# Side-chain changes in a minibinder against HapK

Our target is the REDY-like protein HapK, from Actinomycetes.

Target sequence: MLRAVFVRTLKAGVTYEQFMEAWVPEDVDDYPAKVSVSRNAADDRQVITILELDMSVAEFEDKRTALTRPDALERLAEIVDTTELAGLYEDVFGNKDL

Starting binder: SGMRRLKVYVDIEYDEEEDQWYMDLTIYDDETGEELDREELALSQDFFGGEPEEFILYVEVPESMSVEALFFVVFEIVLQELRRRR

Predicted structure:
Amino acid sequence: MLRAVFVRTLKAGVTYEQFMEAWVPEDVDDYPAKVSVSRNAADDRQVITILELDMSVAEFEDKRTALTRPDALERLAEIVDTTELAGLYEDVFGNKDL
Amino acid sequence: SGMRRLKVYVDIEYDEEEDQWYMDLTIYDDETGEELDREELALSQDFFGGEPEEFILYVEVPESMSVEALFFVVFEIVLQELRRRR
């Protein structure tokens, strides 16, 4: 199980609701990953998105272009100030279901 | 803990046989000259709406950013630049 993790700072005056409108695809149930979005509790302009991917790192490398939605990323370009972190992590331990 | 400066080659071409726009990104570490990633991405005509072009961008990212995810961030920055040019 992989997690693709993105931490983004939104432009001044942009709300997380506006981020959600730009980022979430029209048909989120057909998207090939389980997704979550969280806000920084102390910073309304920072959001984290996590994609849960039932695949290996090698499979991710082969499929990352198909996982990208250029139209969503174009919309994000209008509202994101900085991407603070982008990372790919392998699950090693969890004490509860996610 | 620092920043990494990237040199990003961007090449946008239209493939007439497939009726498809493609963007090729080649990402180098500007300090060492190492090629970090190279990727081709299909774009929609409605999204892009332009002509073939080539250019170079210089981008700074945190050193902590994984190479496997670097493409997504660079792609976002390239799209911001293309939109600015429109």
């Amino acid at each position: 199980m992989l997690r693709a993790v993105f931490v983004r700072t939104l432009k001044a005056g942009v709300t997380y609701e506006q981020f959600m409108e730009a980022w979430v695809p029209e048909d989120v149930d057909d998207y090939p990953a389980k997704v979550s979005v969280s806000r920084n509790a102390a910073d309304d302009r920072q959001v984290i998105t996590i994609l849960e991917l039932d695949m290996s790192v090698a499979e991710f490398e082969d499929k990352r272009t198909a996982l990208t939605r250029p139209d969503a990323l174009e919309r994000l370009a209008e509202i994101v100030d900085t991407t603070e972190l982008a990372g790919l992590y392998e699950d090693v331990f969890g004490n509860k279901d996610l | 803990s620092g920043m990494r400066r990237l040199k990003v080659y961007v090449d946008i071409e239209y493939d007439e046989e497939e009726d498809q726009w493609y963007m090729d990104l080649t990402i180098y570490d500007d300090e060492t000259g190492e090629e970090l990633d190279r990727e081709e991405l299909a774009l929609s005509q409605d999204f892009f709406g332009g002509e073939p072009e080539e250019f170079i961008l210089y981008v700074e990212v945190p050193e902590s950013m994984s190479v496997e995810a670097l493409f997504f961030v660079v792609f976002e920055i390239v799209l911001q630049e293309l939109r600015r040019r429109r």

Every structure and binding outcome we discuss is predicted by computation rather than measured.

## 1. Positions 47 and 72

We begin with two binder changes, phenylalanine 47 to asparagine and phenylalanine 72 to asparagine, and this variant is predicted to bind more loosely. Originally, Phe47 in a loop rests against the target's Glu74, while Phe72 in the helix meets its Phe6, Phe60, Arg64 and Thr68. The variant cannot be placed reliably. Losing nonpolar surface is a plausible cause, but we cannot blame either change alone.

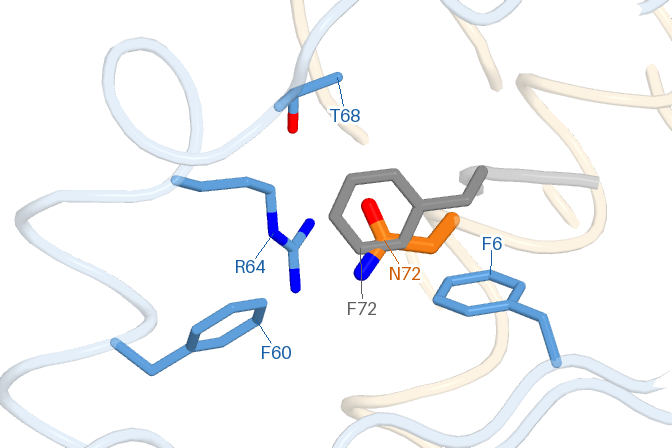
Phenylalanine 72 (gray) to asparagine (orange), with the target's Phe6, Phe60, Arg64 and Thr68 in blue. Here and below, any dashes link polar atoms that lie close in one sampled model; a bond that most other predictions lack is treated as absent in the text.

## 2. Positions 43 and 76

With leucine 43 to asparagine and glutamate 76 to aspartate introduced, predicted affinity falls. The binder's loop residue Leu43 has no consistent partner, but its helical Glu76 forms a salt bridge to the target's Arg8, touches Leu73 and hydrogen-bonds to Thr83. We might suspect the shortened acid, though the changes come together and yield no dependable complex.

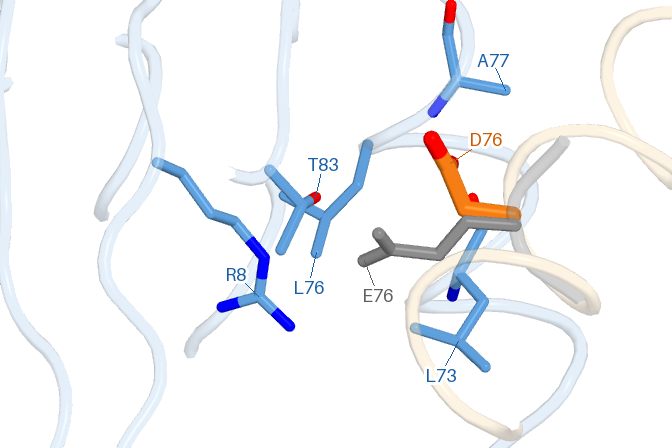
Glutamate 76 to aspartate, with the variant overlaid on the earlier pose, near target Arg8, Leu73 and Thr83.

## 3. Position 43

When we apply leucine 43 to valine, binding should stay about the same. Valine only grazes the target's Glu74, where leucine has no lasting contact, so little seems at stake. The starting design remains the running best.

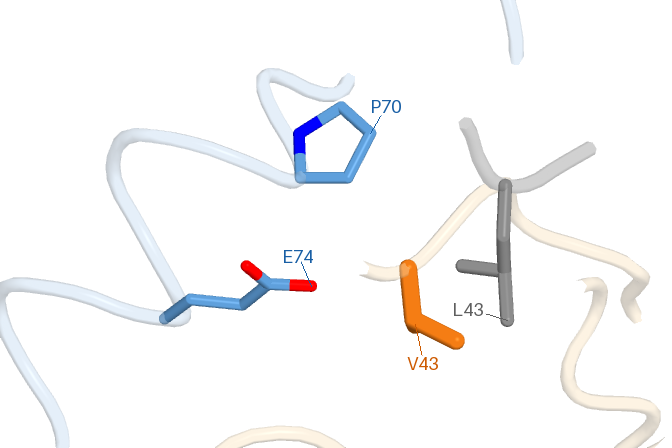
Leucine 43 to valine, near target Pro70 and Glu74.

## 4. Position 69

Now take alanine 69 to leucine: the binder is predicted to hold the target far more tightly. From the helix, alanine reaches only the target's Ala86 and Gly87. Leucine keeps those and adds Ala4, Phe6, Phe60 and Leu88, apparently filling a hydrophobic pocket between the target's strands and a helix. Although the binder's Phe72 and Phe75 give up some packing, we carry Leu69 forward.

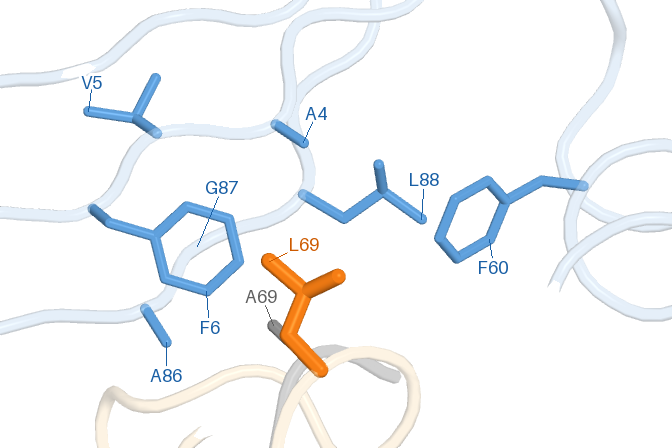
Alanine 69 to leucine, among target Ala4, Phe6, Phe60, Ala86, Gly87 and Leu88.

## 5. Positions 68 and 72

With glutamate 68 to leucine and phenylalanine 72 to tryptophan in the helix, computed affinity rises. Glu68 sits near the target's similarly charged Glu61. Leucine removes that likely repulsion and lies against target Phe60 and Glu61, while its backbone hydrogen-bonds to Arg64.

Tryptophan keeps phenylalanine's contacts with target Phe6 and Thr68, reaches Leu51, Leu67 and Leu73, and adds a hydrogen bond to Thr68. Both changes make chemical sense, and this step cannot divide the credit. We keep both.

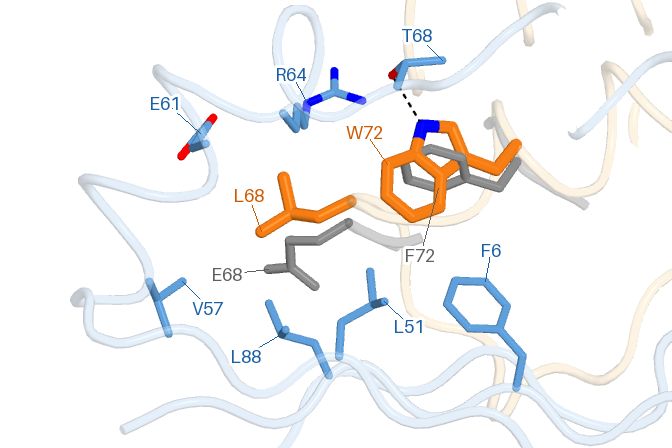
Glutamate 68 to leucine and phenylalanine 72 to tryptophan, with target Phe6, Leu51, Glu61, Arg64 and Thr68.

## 6. Position 76

When we apply glutamate 76 to aspartate alone, the hold on the target should weaken. Glutamate's salt bridge to target Arg8 and hydrogen bond to Thr83 disappear, and aspartate merely brushes Leu73, Leu76 and Ala77. The charge is unchanged, so the likely problem is reach: aspartate is one carbon shorter. We keep Glu76.

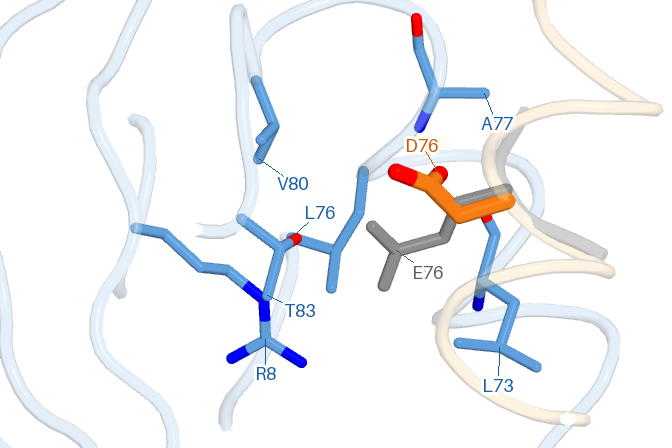
Glutamate 76 to aspartate, near target Arg8, Leu73, Leu76, Ala77 and Thr83.

## 7. Position 43

We return to leucine 43 to valine, and on this running best it is predicted to bind more tightly. Either side chain just skims the target's Glu74. The binder's Phe47 gains contact with target Glu78, but that hardly explains the result. Notice that a change can be neutral in one background and helpful in another. Val43 stays.

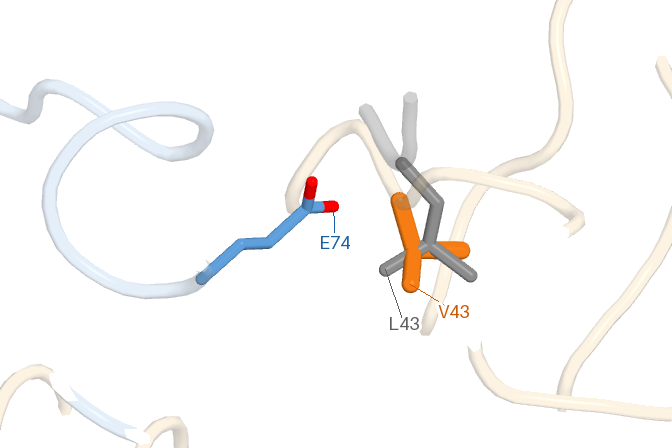
Leucine 43 to valine, beside target Glu74.

## 8. Position 47

With phenylalanine 47 to arginine in the loop, expected affinity holds steady. Phenylalanine leans on the target's Glu74 and Glu78, and arginine forms salt bridges with both. Why no gain? Perhaps pulling charges out of water costs as much as pairing them returns, and the binder's Leu41 also loses target Thr68. We retain Phe47.

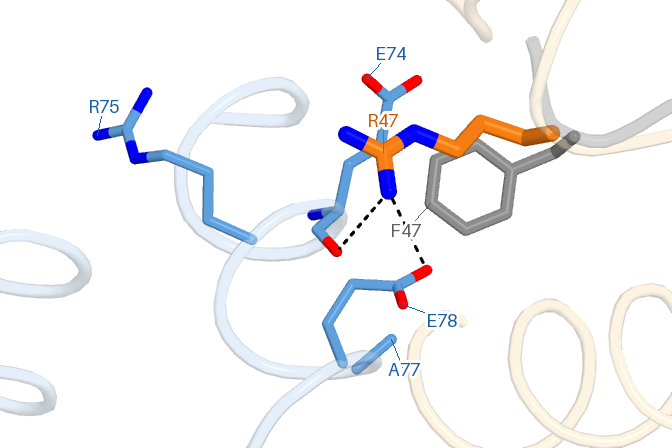
Phenylalanine 47 to arginine, with target Glu74 and Glu78.

## 9. Position 71

When we apply phenylalanine 71 to glutamine, binding should persist essentially unchanged. On the helix, the ring lies against the target's Arg64 and Thr68, whereas glutamine hydrogen-bonds to Arg64. The trade looks even, suggesting that this position needs no aromatic ring. The running best stands.

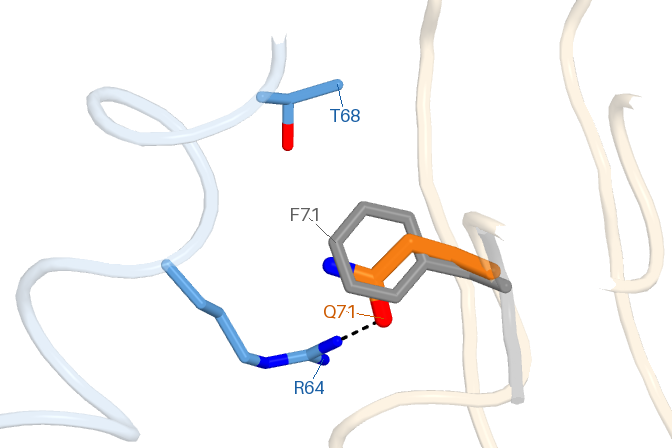
Phenylalanine 71 to glutamine, near target Arg64 and Thr68.

## 10. Position 71

Next comes phenylalanine 71 to proline, and the prediction is tighter binding. Proline touches only the target's Arg64, giving up Thr68. The gains lie elsewhere: the binder's Arg38 makes a backbone hydrogen bond to target Arg64, its Glu39 settles against target Thr65, and its Ser66 against target Leu88.

Proline often disrupts helices, but here, early in the helix, it may help the surrounding residues seat themselves. We carry Pro71 forward.

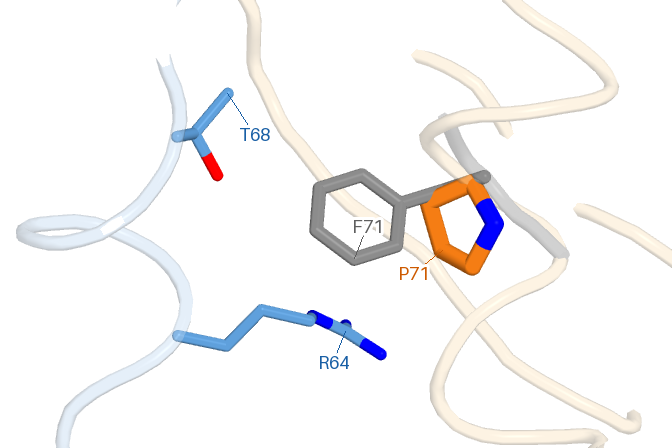
Phenylalanine 71 to proline, near target Arg64 and Thr68.

## 11. Position 43

With valine 43 to glutamate introduced, modelled affinity falls sharply. Valine's faint contact with target Glu74 goes, and glutamate finds no stable partner. The binder's Ala42 loses target Pro70, and its Ser44 and Phe75 lose target Glu74, which pairs with the binder's Arg83 instead. A negative charge near this acidic patch may push the loop away. We keep valine.

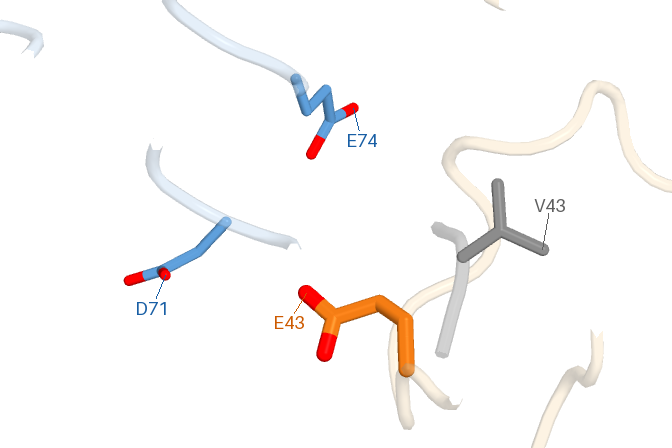
Valine 43 to glutamate, with the old binder overlaid on the new pose, near target Asp71 and Glu74.

## 12. Position 72

When we apply tryptophan 72 to leucine, the interaction should weaken. In the running best, tryptophan spans the target's Phe6, Leu51, Phe60, Arg64, Leu67, Thr68 and Leu73. Leucine retains only Phe6, Thr68 and Leu73, without the hydrogen bond to Thr68. Being hydrophobic is apparently not enough, and Trp72 stays.

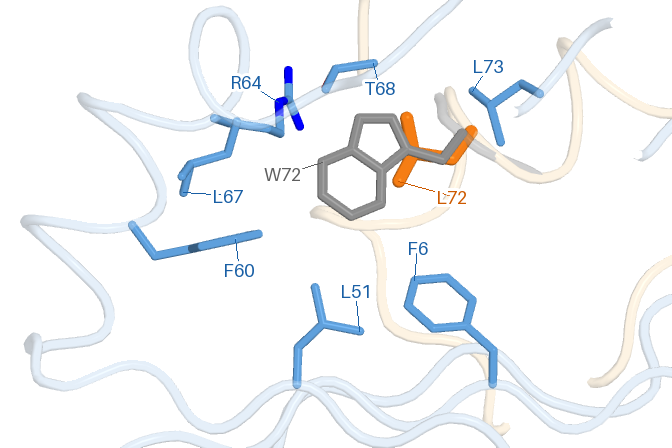
Tryptophan 72 to leucine, among target Phe6, Leu51, Phe60, Thr68 and Leu73.

## 13. Position 44

Consider serine 44 to phenylalanine: this binder is expected to bind more loosely. The loop keeps its backbone hydrogen bond to target Glu74, and the ring adds packing against Pro70, Asp71 and Glu74. Elsewhere, the binder's Glu76 loses target Leu76. These contacts offer no clear explanation, and they remind us that touching more need not help. We retain serine.

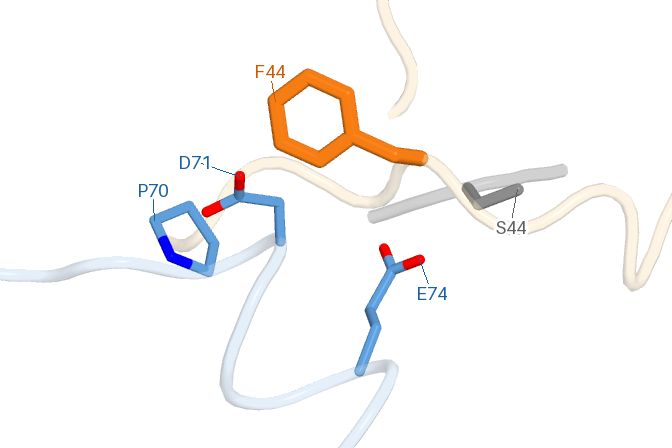
Serine 44 to phenylalanine, with target Pro70, Asp71 and Glu74.

## 14. Position 72

With tryptophan 72 to phenylalanine introduced, predicted affinity drops steeply. Of tryptophan's broad contacts, only packing against target Thr68 survives, and the binder's Arg38, Ala42 and Ser66 lose contacts too. The drop exceeds leucine's, so size alone does not set the order. Tryptophan's particular shape and hydrogen bond probably matter, and we keep it.

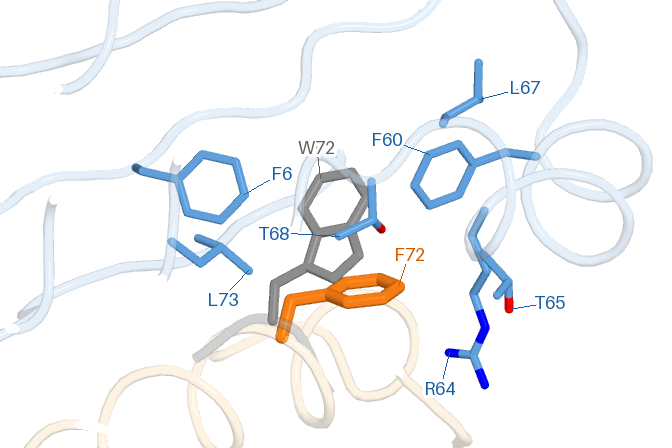
Tryptophan 72 to phenylalanine, among target Phe6, Phe60, Arg64, Thr68 and Leu73.

## 15. Position 42

When we apply alanine 42 to arginine, binding should remain much as it is. From a binder strand, both residues touch the target's Pro70, and arginine adds a salt bridge to Asp71. As in step 8, an extra charge pair brings no clear benefit, possibly because water competes for it. Alanine stays.

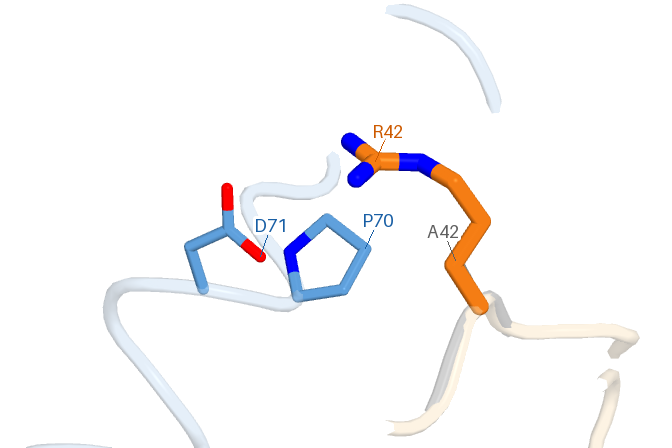
Alanine 42 to arginine, beside target Pro70 and Asp71.

## 16. Position 73

For valine 73 to alanine, the prediction is looser binding. Valine extends from the helix to the target's Thr83, while alanine only grazes Ala86. The binder's Gln80 also loses its hydrogen bond to the backbone of target Ala77. The smaller side chain probably leaves a gap, and we keep valine.

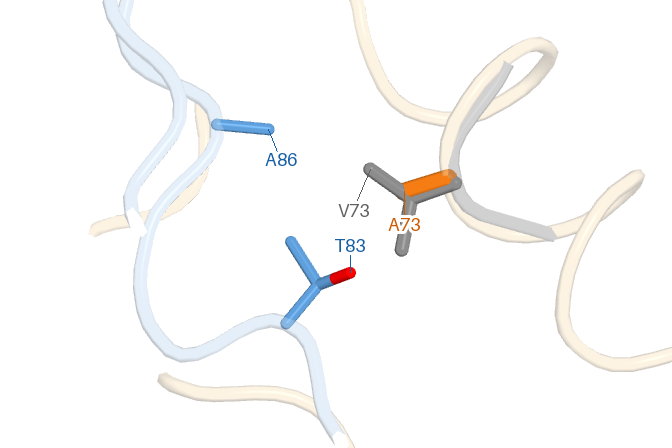
Valine 73 to alanine, near target Thr83 and Ala86.

## 17. Position 79

With leucine 79 to lysine in the helix, computed affinity falls a long way. Leucine rests against the target's Glu74 and Ala77; lysine keeps Ala77 and forms a salt bridge to Glu78. Meanwhile, the binder's Leu41, Phe75 and Glu76 lose target Thr68, Pro70 and Leu73, respectively. The new charge pair seems a poor exchange for that packing, so leucine stays.

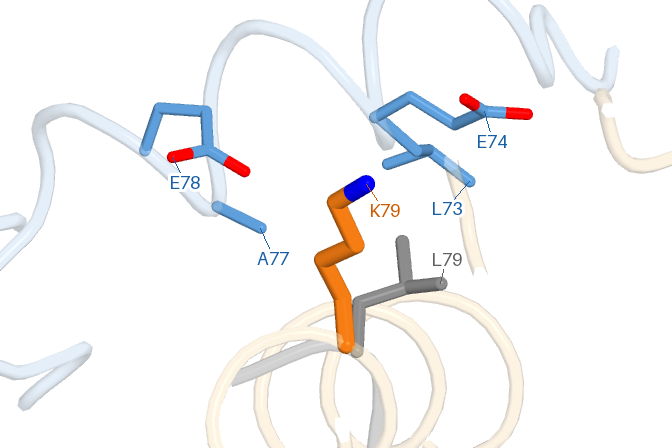
Leucine 79 to lysine, with target Leu73, Glu74, Ala77 and Glu78.

## What this target wants

Our overall best is the design from step 10, carrying Val43, Leu68, Leu69, Pro71 and Trp72. It is predicted to bind far more tightly than the start, with a confidently modelled interface.

Final binder: SGMRRLKVYVDIEYDEEEDQWYMDLTIYDDETGEELDREELAVSQDFFGGEPEEFILYVEVPESMSVLLLPWVVFEIVLQELRRRR

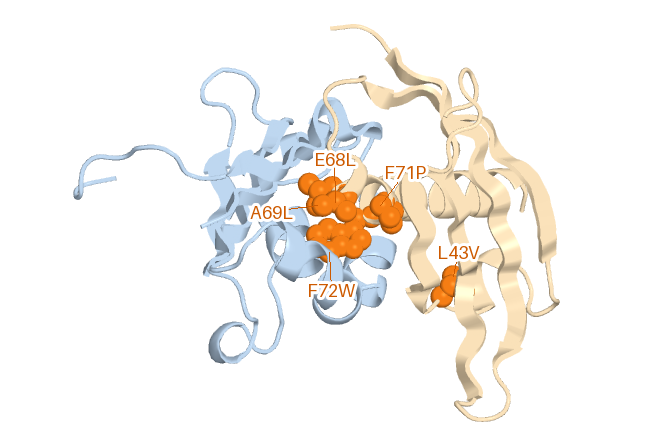
The whole final complex, with the target pale blue, the binder pale orange and side chains that differ from the start as orange spheres.

The predictions favor a binder helix that fills the hydrophobic patch around the target's Phe6 and Phe60, with leucine at 69 and tryptophan at 72. Along that helix, they favor nonpolar packing from Val73 and Leu79, and a glutamate at 76 long enough to reach target Arg8. Proline suits position 71. Leucine at 68 avoids a like-charge pairing, though we never see that change alone.

At the edges, the binder's Asp37 and Glu39 pair with target Arg64, and its Arg83 with target Glu78, but none of our steps tests them. Extra salt bridges from 42 or 47 bring no predicted gain. The predictions favor valine at 43 and serine at 44, and they argue against shrinking 72, 73 or 76, or placing glutamate at 43, phenylalanine at 44 or lysine at 79.